# Stepwise redesign of a nanobody against a deazaflavin-dependent oxidoreductase

The target was a nitroreductase family deazaflavin-dependent oxidoreductase from an Actinomycetes bacterium, and the binder was a nanobody. In both chains, residues were numbered sequentially along the sequence shown.

Target sequence: MAKADRGPAWRLTTKGRKSGERRHTMVTPVTIDETDYLVAPYGAVNWVLNLRASDRATLVRGRATSRVKAVEVHGEEAGRALARYYHENEKYVAEFFDLAQHPTIIDFTRVVERYPVFRVEHPM

Starting binder sequence: QVQLVETGGGLVQPGGSLRLSCTASGFTFDLYYMTWYRQAPGKQRELVAVIESEGGRTNYTDSVRGRFTISRDNTKNMVYLQMNSLKPEDTAVYYCNVYFSDSWGQGTQVTVSS

In silico complex, binder last:
């Protein structure tokens, strides 16, 4: 059983923007009102750039495979997702964010362009 | 289970260089971001550098940007930290880690002192 199948981390597969080949990495999505979001706490890394070039992806959680569309979001929607991600993963990511001790939604919306956020859409 | 072994620390003068290595096992290495953290005495562990699973993109905390370079060799399950232009404030125990793991190695001591 692959390690991606056993925890809160999901395997994201994107199309490599240069090679066209499948690229795999682990992500930790967050959910708000039954909508899943992908958050990049380390900025515009390869999976972000791949999704910007081709918005189709595959997410694997345990034995479940979902073909999804990942749409980059901005503003308040992205800020809410980033806030949820920060608070759920605070002990791993908090020092990397330039934020006050008790950040508000306005604080997250202010910095959201540094931490790309994608809404997961299940078109099928 | 996750195992991480850091090596390459030591005593160097200001302006010197060190190369740290981390050997990783117990997980599918090429699926995960790898990180370096450091912890100075009496301080919290802080993020230093991150490298994506396939090695193409990196990021750094501001205090080390331009001086430290993170790299990885997915064929050897190794992650590296090249540290140049070392300063006394870089003195710390350095740890590698994987993604959001709570499993830590013993770390490797870096001491920058004249």
């Amino acid at each position: 059983m692959a390690k991606a199948d056993r925890g809160p981390a999901w395997r994201l597969t994107t199309k490599g923007r240069k090679s066209g080949e499948r690229r795999h990495t682990m992500v930790t999505p967050v959910t708000i009102d039954e909508t899943d979001y992908l958050v990049a706490p380390y900025g515009a890394v390869n999976w972000v750039l791949n999704l910007r070039a081709s918005d189709r992806a595959t997410l694997v959680r345990g034995r479940a495979t979902s073909r999804v569309k990942a749409v980059e979001v901005h503003g308040e929607e992205a800020g809410r997702a980033l806030a949820r991600y920060y608070h759920e993963n605070e002990k791993y990511v908090a020092e990397f964010f330039d934020l006050a001790q008790h950040p508000t939604i306005i604080d997250f919306t202010r910095v959201v362009e540094r931490y790309p956020v994608f809404r997961v859409e299940h078109p099928m | 289970q996750v195992q991480l072994v850091e090596t390459g620390g030591g005593l160097v003068q200001p302006g010197g260089s060190l190369r740290l290595s981390c050997t990783a096992s117990g997980f599918t290495f090429d699926l995960y971001y790898m990180t370096w953290y450091r912890q100075a005495p009496g301080k919290q562990r802080e993020l230093v550098a991150v490298i994506e699973s396939e090695g193409g993109r990196t990021n750094y905390t501001d205090s080390v940007r331009g001086r430290f370079t993170i790299s990885r060799d997915n064929t050897k399950n190794m992650v590296y930290l090249q540290m140049n232009s070392l300063k006394p404030e870089d003195t710390a125990v350095y740890y590698c880690n994987v993604y959001f793991s709570d499993s830590w190695g013993q770390g490797t001591q870096v001491t920058v002192s004249s």

The structures and the outcomes described here were all computed, not measured: each judgement of binding is a prediction, taken from how a model rated the interface. Whether any of these proteins binds in reality is unknown.

The site on the target combined several kinds of surface. Strand residues Arg11, Arg23, His24, Thr25 and Met26 lay near loop residues Arg6, Ala9 and Thr28. A second loop region offered Tyr42 and Val45, leading into Asn46 and Trp47 at a helix. Further helical residues, Tyr85, Asn89, Lys91, Tyr92, Val93, Glu95 and Phe96, completed the site.

In the starting complex, the binder's CDR1 placed Leu31 and Tyr32 on target Met26, and Tyr33 against Tyr42 with a hydrogen bond to Trp47. In CDR2, Glu52 hydrogen-bonded to Asn46 and Glu54 formed a salt bridge with Arg23. In CDR3, Tyr99 lay on Met26 and Val27, Phe100 sat among Tyr85, Asn89, Tyr92 and Val93, and Asp102 formed a salt bridge with Lys91. Each mutant below was compared with the parent, meaning the best design reached by that point.

1. The first mutant carried one change in CDR3, Y99V. With it in place, the binder plausibly bound the target the same, and the parent was retained. Tyr99 had touched target Met26 and Val27 and had hydrogen-bonded to Thr28, through both that residue's side chain and its backbone, and to the backbone of Val27. Val99 kept only a slight contact with Tyr42. Phe100 also lost its backbone hydrogen bond to Tyr92, while Leu47 gained contact with Glu95. The prediction suggests that the polar contacts of Tyr99 contributed little overall.

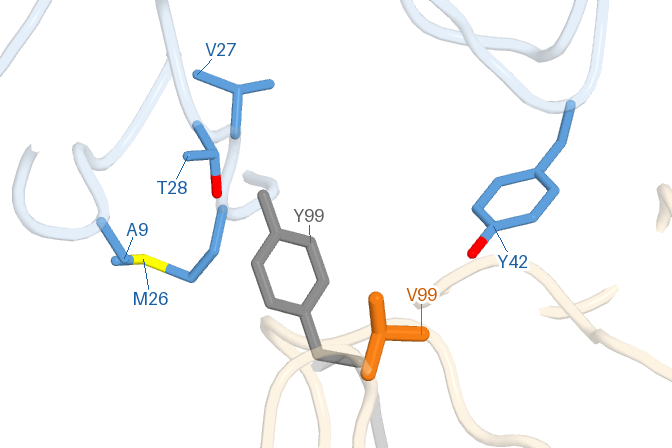
Close-up of Y99V, with the old side chain in gray, the new one in orange, and target residues Ala9, Met26, Val27, Thr28 and Tyr42 in blue. Only one of the repeated predictions is pictured each time, with dashes for its possible hydrogen bonds; some don't hold up in repeat predictions, and the text doesn't count them.

2. The next mutant combined Y32W in CDR1 with E54D and R57S in CDR2. It was predicted to gain affinity for the target by a large margin, and all three changes were carried into the new parent. Trp32 reached target Arg6 and Ala9 as well as Met26, the only one of these that Tyr32 had touched. Asp54 kept the salt bridge with Arg23. Arg57 had lain near Arg17, a like charge; Ser57 removed that charge, stayed against Val45 and hydrogen-bonded to the side chain and backbone of Asn46. Glu52 now touched Val45 and hydrogen-bonded to the backbones of Asn46 and Trp47. Relief of the repulsion and the broader tryptophan surface may both have helped, but the changes came together and their shares cannot be separated.

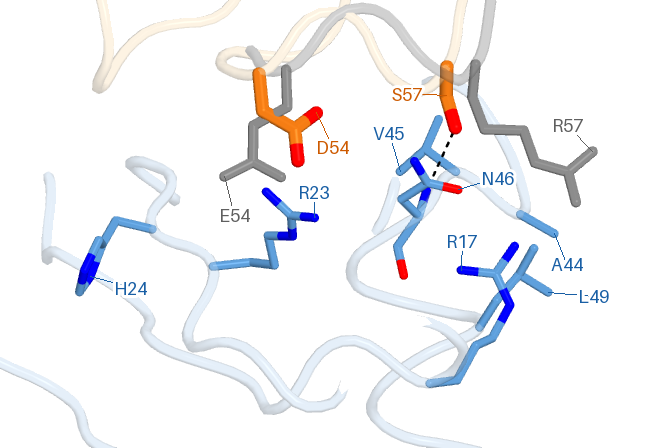
Close-up of R57S and E54D, with target residues Arg17, Arg23, His24, Ala44, Val45, Asn46 and Leu49.

3. A single CDR1 change followed, Y33F. Its effect on the target was a probable improvement, and Phe33 joined the parent. Tyr33 had rested on target Tyr42 and hydrogen-bonded to Trp47. Phe33 gave up that hydrogen bond but lay against Tyr42, Val45 and Trp47 together. Ser53 lost a hydrogen bond to the backbone of His24. The likely reason is that this largely nonpolar pocket favored an aromatic ring without a hydroxyl group.

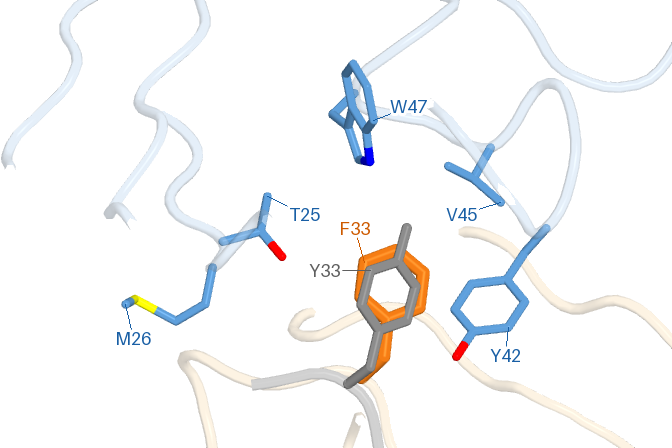
Close-up of Y33F, with target residues Thr25, Met26, Tyr42, Val45 and Trp47.

4. The next mutant carried V50I, at the start of CDR2. With this change, the binder plausibly bound the target worse, and Val50 was kept. Both side chains touched target Tyr42, so the direct contact did not explain the result. The surroundings did change: Asn59 lost its hydrogen bond to the backbone of Tyr42, and Tyr99 moved from Val27 and the backbone of Thr28 towards Asn89 and Tyr92. The larger isoleucine may have disturbed these neighbours.

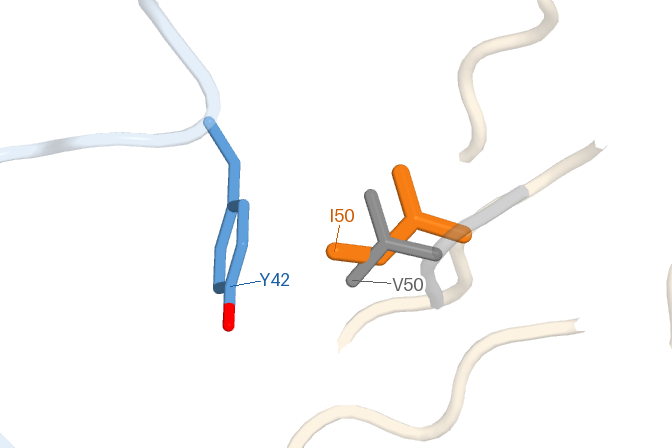
Close-up of V50I, with target residue Tyr42.

5. Y99V was then made again, now in a parent containing Trp32, Phe33, Asp54 and Ser57. This mutant was predicted to gain affinity for the target, and Val99 was carried forward. Tyr99 had touched Val27 and hydrogen-bonded to the side chain and backbone of Thr28; Val99 rested on Tyr42 instead. Leu47 gained contact with Glu95, while Val50 and Asn59 lost theirs with Tyr42. The contacts alone do not account for the gain. Since the same change had been neutral in the starting design, its value appeared to depend on the surrounding residues.

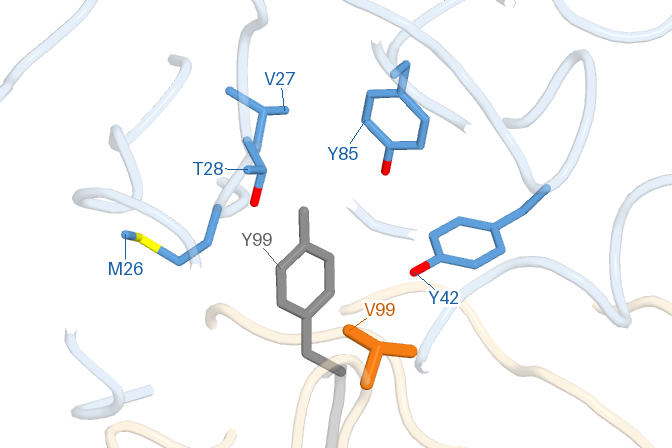
Close-up of Y99V in the later parent, with target residues Met26, Val27, Thr28, Tyr42 and Tyr85.

6. The next change, F100M, was in the middle of CDR3. Its effect on the target was a probable wash, and Phe100 was retained. Phe100 had lain against target Asn89, Tyr92 and Val93. Met100 kept Asn89 and Tyr92, exchanged Val93 for Thr28, and formed a backbone hydrogen bond to Arg6. Trp32 also gained contact with Arg6. A long, nonpolar methionine could plausibly fill much the same space as the phenylalanine.

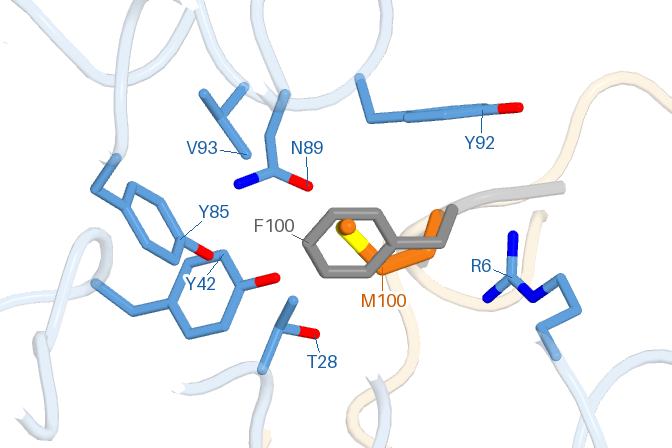
Close-up of F100M, with target residues Arg6, Thr28, Tyr42, Tyr85, Asn89, Tyr92 and Val93.

7. In CDR2, the change E52W was tested. With it in place, the binder plausibly bound the target much worse, and the parent was unchanged. Glu52 had rested on target Val45 and Asn46 and hydrogen-bonded to the backbones of Asn46 and Trp47. For the mutant, no placement of the binder could be trusted, so the contacts of Trp52 could not be read. A bulky ring in place of a compact acidic side chain probably did not suit this position.

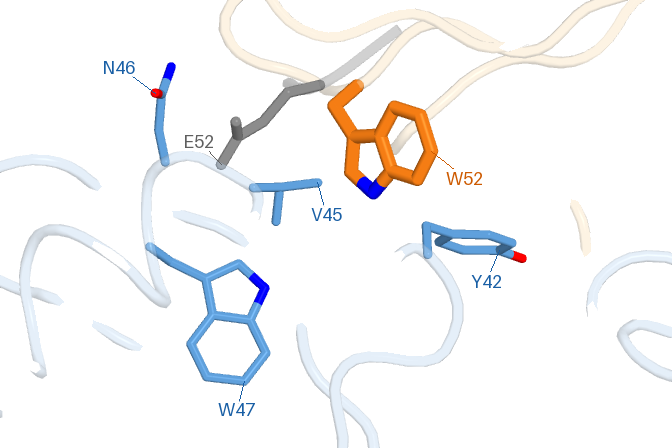
Close-up of E52W, with target residues Tyr42, Val45, Asn46 and Trp47.

8. Position 33 in CDR1 was revisited with F33I. This mutant was predicted to lose affinity for the target by a large margin, and Phe33 stayed. In the parent, Phe33 lay against Tyr42, Val45 and Trp47. The mutant complex was not resolved reliably, so no replacement contacts can be described. Isoleucine is nonpolar too, which suggests that the aromatic ring itself mattered here.

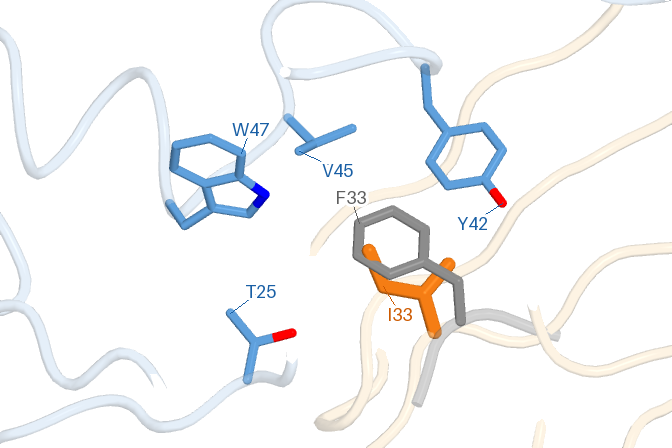
Close-up of F33I, with target residues Thr25, Tyr42, Val45 and Trp47.

9. The next mutant placed a proline in CDR3, S101P. Its effect on the target was a probable impairment, and a large one, so Ser101 was kept. Ser101 had made only slight contact with target Tyr92, and Pro101 made no lasting contact. The losses lay around it: Val99 left Tyr42, Phe100 left Val93 and Leu47 left Glu95, although Val50 and Asn59 regained contact with Tyr42. Proline's restricted backbone may have disturbed the loop that held its neighbours in place.

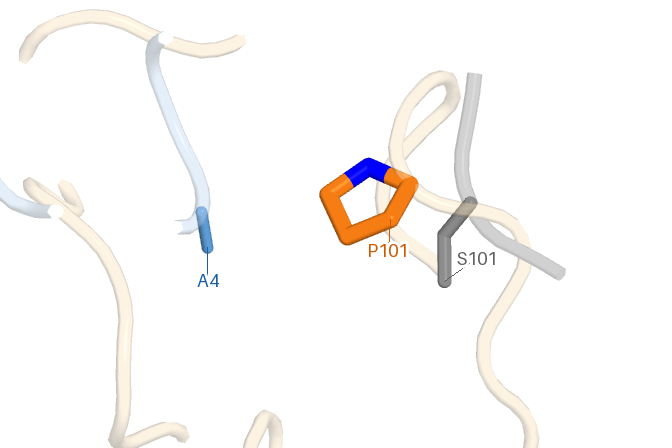
Close-up of S101P, with the old binder laid onto the new pose and target residue Ala4 shown.

10. Three changes were then made together: G56S in CDR2, with V98I and V99N in CDR3. With these in place, the binder plausibly bound the target worse, and none was kept. Ser56 rested on target Asn46, which Gly56 had only grazed. Residue 98 had no stable contact before or after. Val99 had lain on Tyr42, whereas Asn99 hydrogen-bonded to it and, through its backbone, to Arg6. The binder shifted overall, and Phe100 lost Asn89, Tyr92 and Val93. That loss may explain the result, but no single change can be blamed.

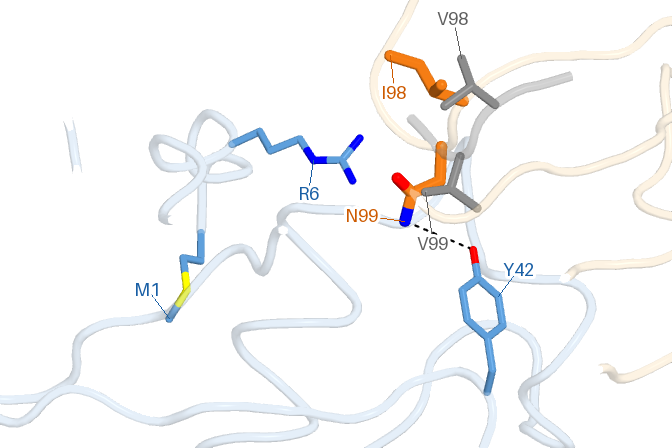
Close-up of V99N and V98I, with target residues Met1, Arg6 and Tyr42.

11. V50I was tried again, this time in the parent carrying Val99. The mutant was predicted to gain affinity for the target, and Ile50 was carried forward. Val50 had touched target Phe96; Ile50 touched both Phe96 and Tyr42. The binder shifted, so that Tyr37 packed against Glu95 and hydrogen-bonded to it, while Leu47 gave up its own contacts there. The parent in which V50I had been unfavorable differed only in having Tyr99, so the smaller valine may have let the larger isoleucine fit.

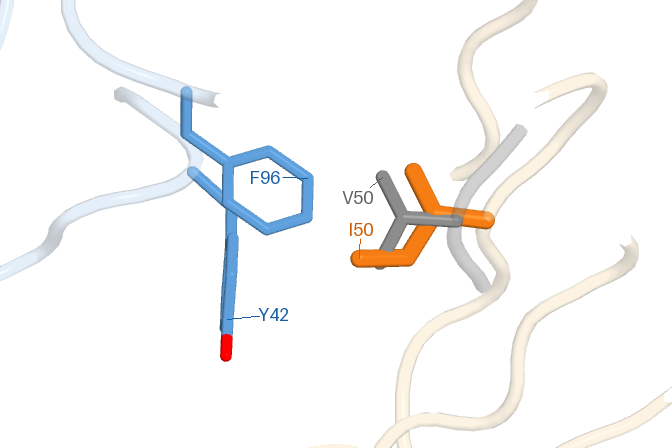
Close-up of V50I in the later parent, with target residues Tyr42 and Phe96.

12. The next mutant combined F27Y in CDR1 with V99G and F100K in CDR3. Its effect on the target was a probable impairment, again large, and the parent stood. Phe27 had only grazed target Arg6. Val99 had lain on Tyr42, and Phe100 on Asn89, Tyr92 and Val93, each with a backbone hydrogen bond to Arg6. No trustworthy arrangement emerged for the mutant. Loss of nonpolar surface at 99 and 100 is a plausible cause, but the three changes were not separated.

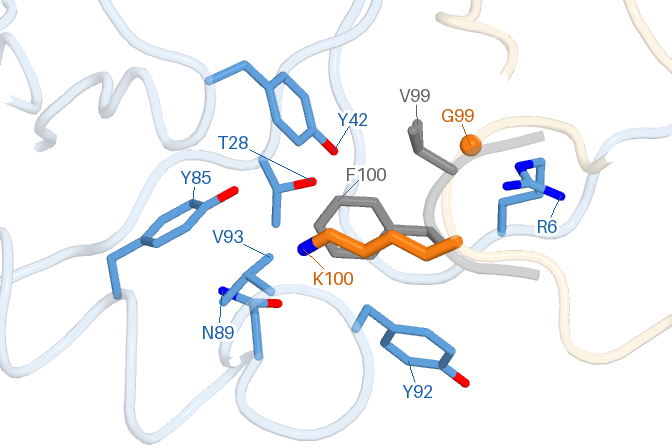
Close-up of F100K and V99G, with the variant laid onto the earlier design's pose and target residues Arg6, Thr28, Tyr42, Tyr85, Asn89, Tyr92 and Val93 shown.

13. In CDR2, S53T was a conservative change. With it in place, the binder plausibly bound the target the same, and Ser53 was retained. Ser53 had touched target Thr25 and hydrogen-bonded to it; Thr53 kept the contact without the hydrogen bond. Backbone hydrogen bonds from Leu31 to Thr25 and from Gly56 to Asn46 also disappeared. The contacts would suggest a loss that the prediction did not show.

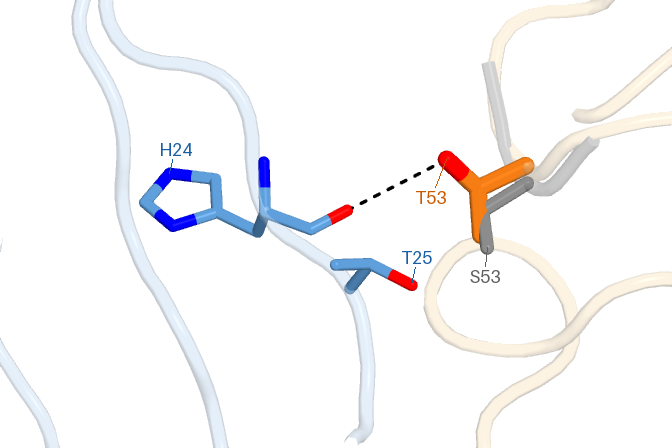
Close-up of S53T, with target residues His24 and Thr25.

14. Position 52 was tested once more, with E52Y. This mutant was predicted to lose affinity for the target by a large margin, and Glu52 was kept. The parent's glutamate still touched Val45 and Asn46 and hydrogen-bonded to the backbones of Asn46 and Trp47. As with tryptophan here, no reliable complex was obtained. Tyrosine has a polar group, yet this did not rescue it, which fits the inference that a large ring was poorly accommodated.

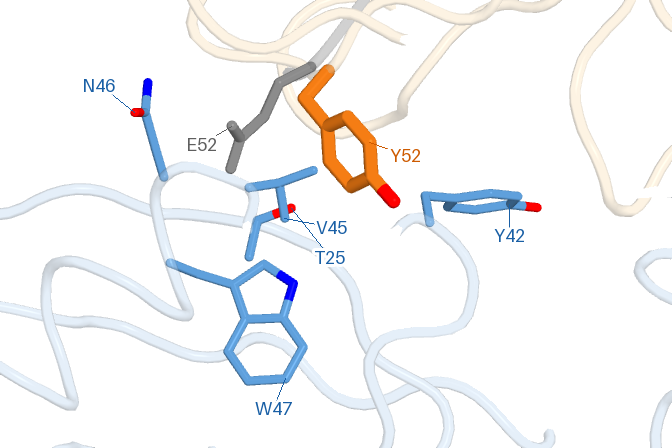
Close-up of E52Y, with target residues Thr25, Tyr42, Val45, Asn46 and Trp47.

15. The next change, S57G, removed a side chain from CDR2. Its effect on the target was a probable impairment, and Ser57 stayed. Ser57 had lain on target Val45 and hydrogen-bonded to the backbone of Asn46; Gly57 only grazed Asn46. The neighbouring Gly56 lost its backbone hydrogen bond to Asn46 as well. Loss of the small polar side chain probably accounted for at least part of the decline.

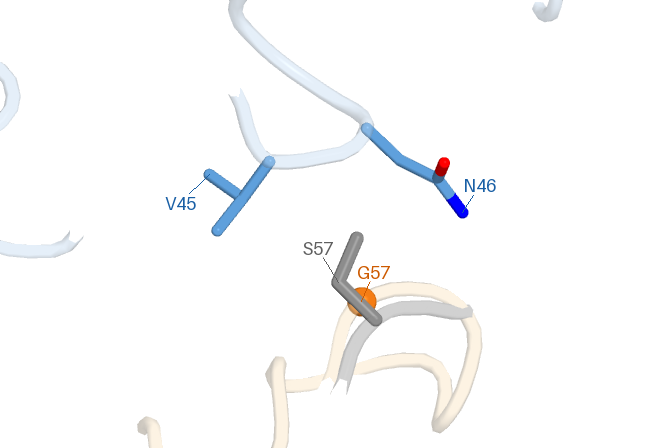
Close-up of S57G, with target residues Val45 and Asn46.

16. D54N, also in CDR2, replaced an acid with its neutral counterpart. With this change, the binder plausibly bound the target worse, and Asp54 was retained. Both side chains made only slight contact with target Arg23 and Asn46, so the contacts themselves did not distinguish them. The lost negative charge near Arg23 is the likeliest reason.

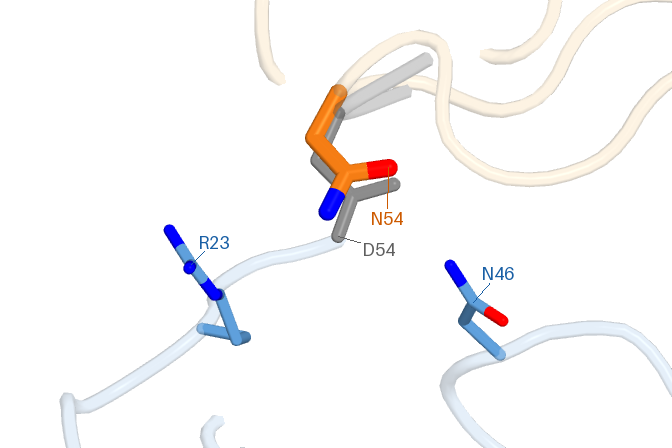
Close-up of D54N, with target residues Arg23 and Asn46.

17. A further change at position 33 in CDR1 was F33V. The mutant was predicted to lose affinity for the target by a large margin, and Phe33 was kept. Val33 still touched target Tyr42 but no longer reached Val45 or Trp47. The binder shifted, Tyr37 lost its contacts with Glu95, and Leu47 took them up. The small aliphatic side chain probably could not replace the surface of the aromatic ring.

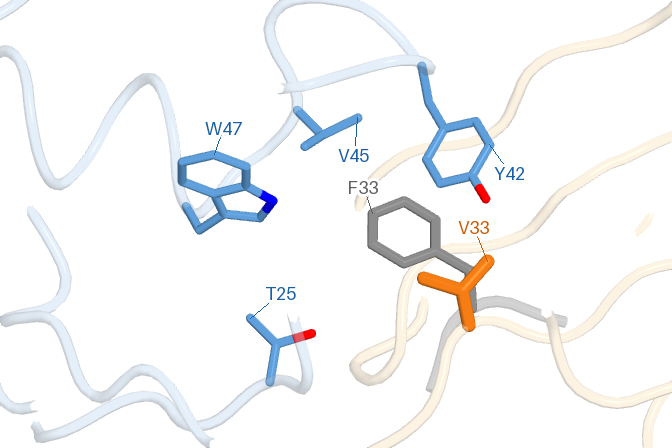
Close-up of F33V, with target residues Thr25, Tyr42, Val45 and Trp47.

The best design overall was therefore the mutant reached with V50I in the Val99 parent. It carried Y32W, Y33F, V50I, E54D, R57S and Y99V, and was predicted to bind far better than the starting design.

Final binder sequence: QVQLVETGGGLVQPGGSLRLSCTASGFTFDLWFMTWYRQAPGKQRELVAIIESDGGSTNYTDSVRGRFTISRDNTKNMVYLQMNSLKPEDTAVYYCNVVFSDSWGQGTQVTVSS

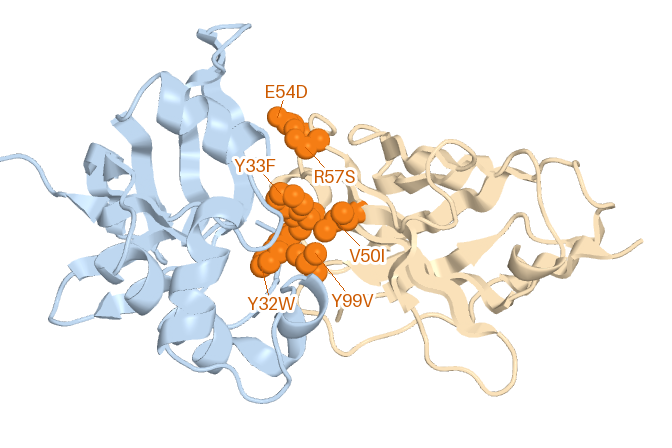
The whole final complex, with the target in pale blue, the binder in pale orange, and the side chains that differ from the start as orange spheres.

Taken together, the predictions favored a binder that set an aromatic, nonpolar side chain at position 33 against target Tyr42, Val45 and Trp47. Phenylalanine was preferred to tyrosine there, and both isoleucine and valine were strongly disfavored. At position 52 they favored glutamate, beside Val45 and Asn46, over either large aromatic residue tried.

Around Asn46 and Arg23, small and polar or acidic side chains were favored. Serine at 57 was better than glycine, and aspartate at 54 was better than asparagine. The exchange of Arg57 for serine formed part of a strongly favorable set, as did tryptophan at 32 near Arg6, Ala9 and Met26, but neither was tested alone. At position 53, serine and threonine were predicted to be equivalent.

Positions 50 and 99 are best chosen together. Isoleucine at 50, facing Tyr42 and Phe96, was favored beside Val99 but not beside Tyr99. Valine at 99 was neutral in the original design and favorable later. In CDR3, position 100 accepted phenylalanine or methionine near Asn89 and Tyr92, while lysine appeared only in an unfavorable combination. Asp102 kept its salt bridge with Lys91 in the final model; it was never varied, so its importance remains an inference.

The clearest things to avoid were a bulky ring at 52, an aliphatic side chain at 33, and proline at 101. Contacts were an incomplete guide throughout: hydrogen bonds were sometimes lost without predicted cost, and the same change could have different outcomes in different parents.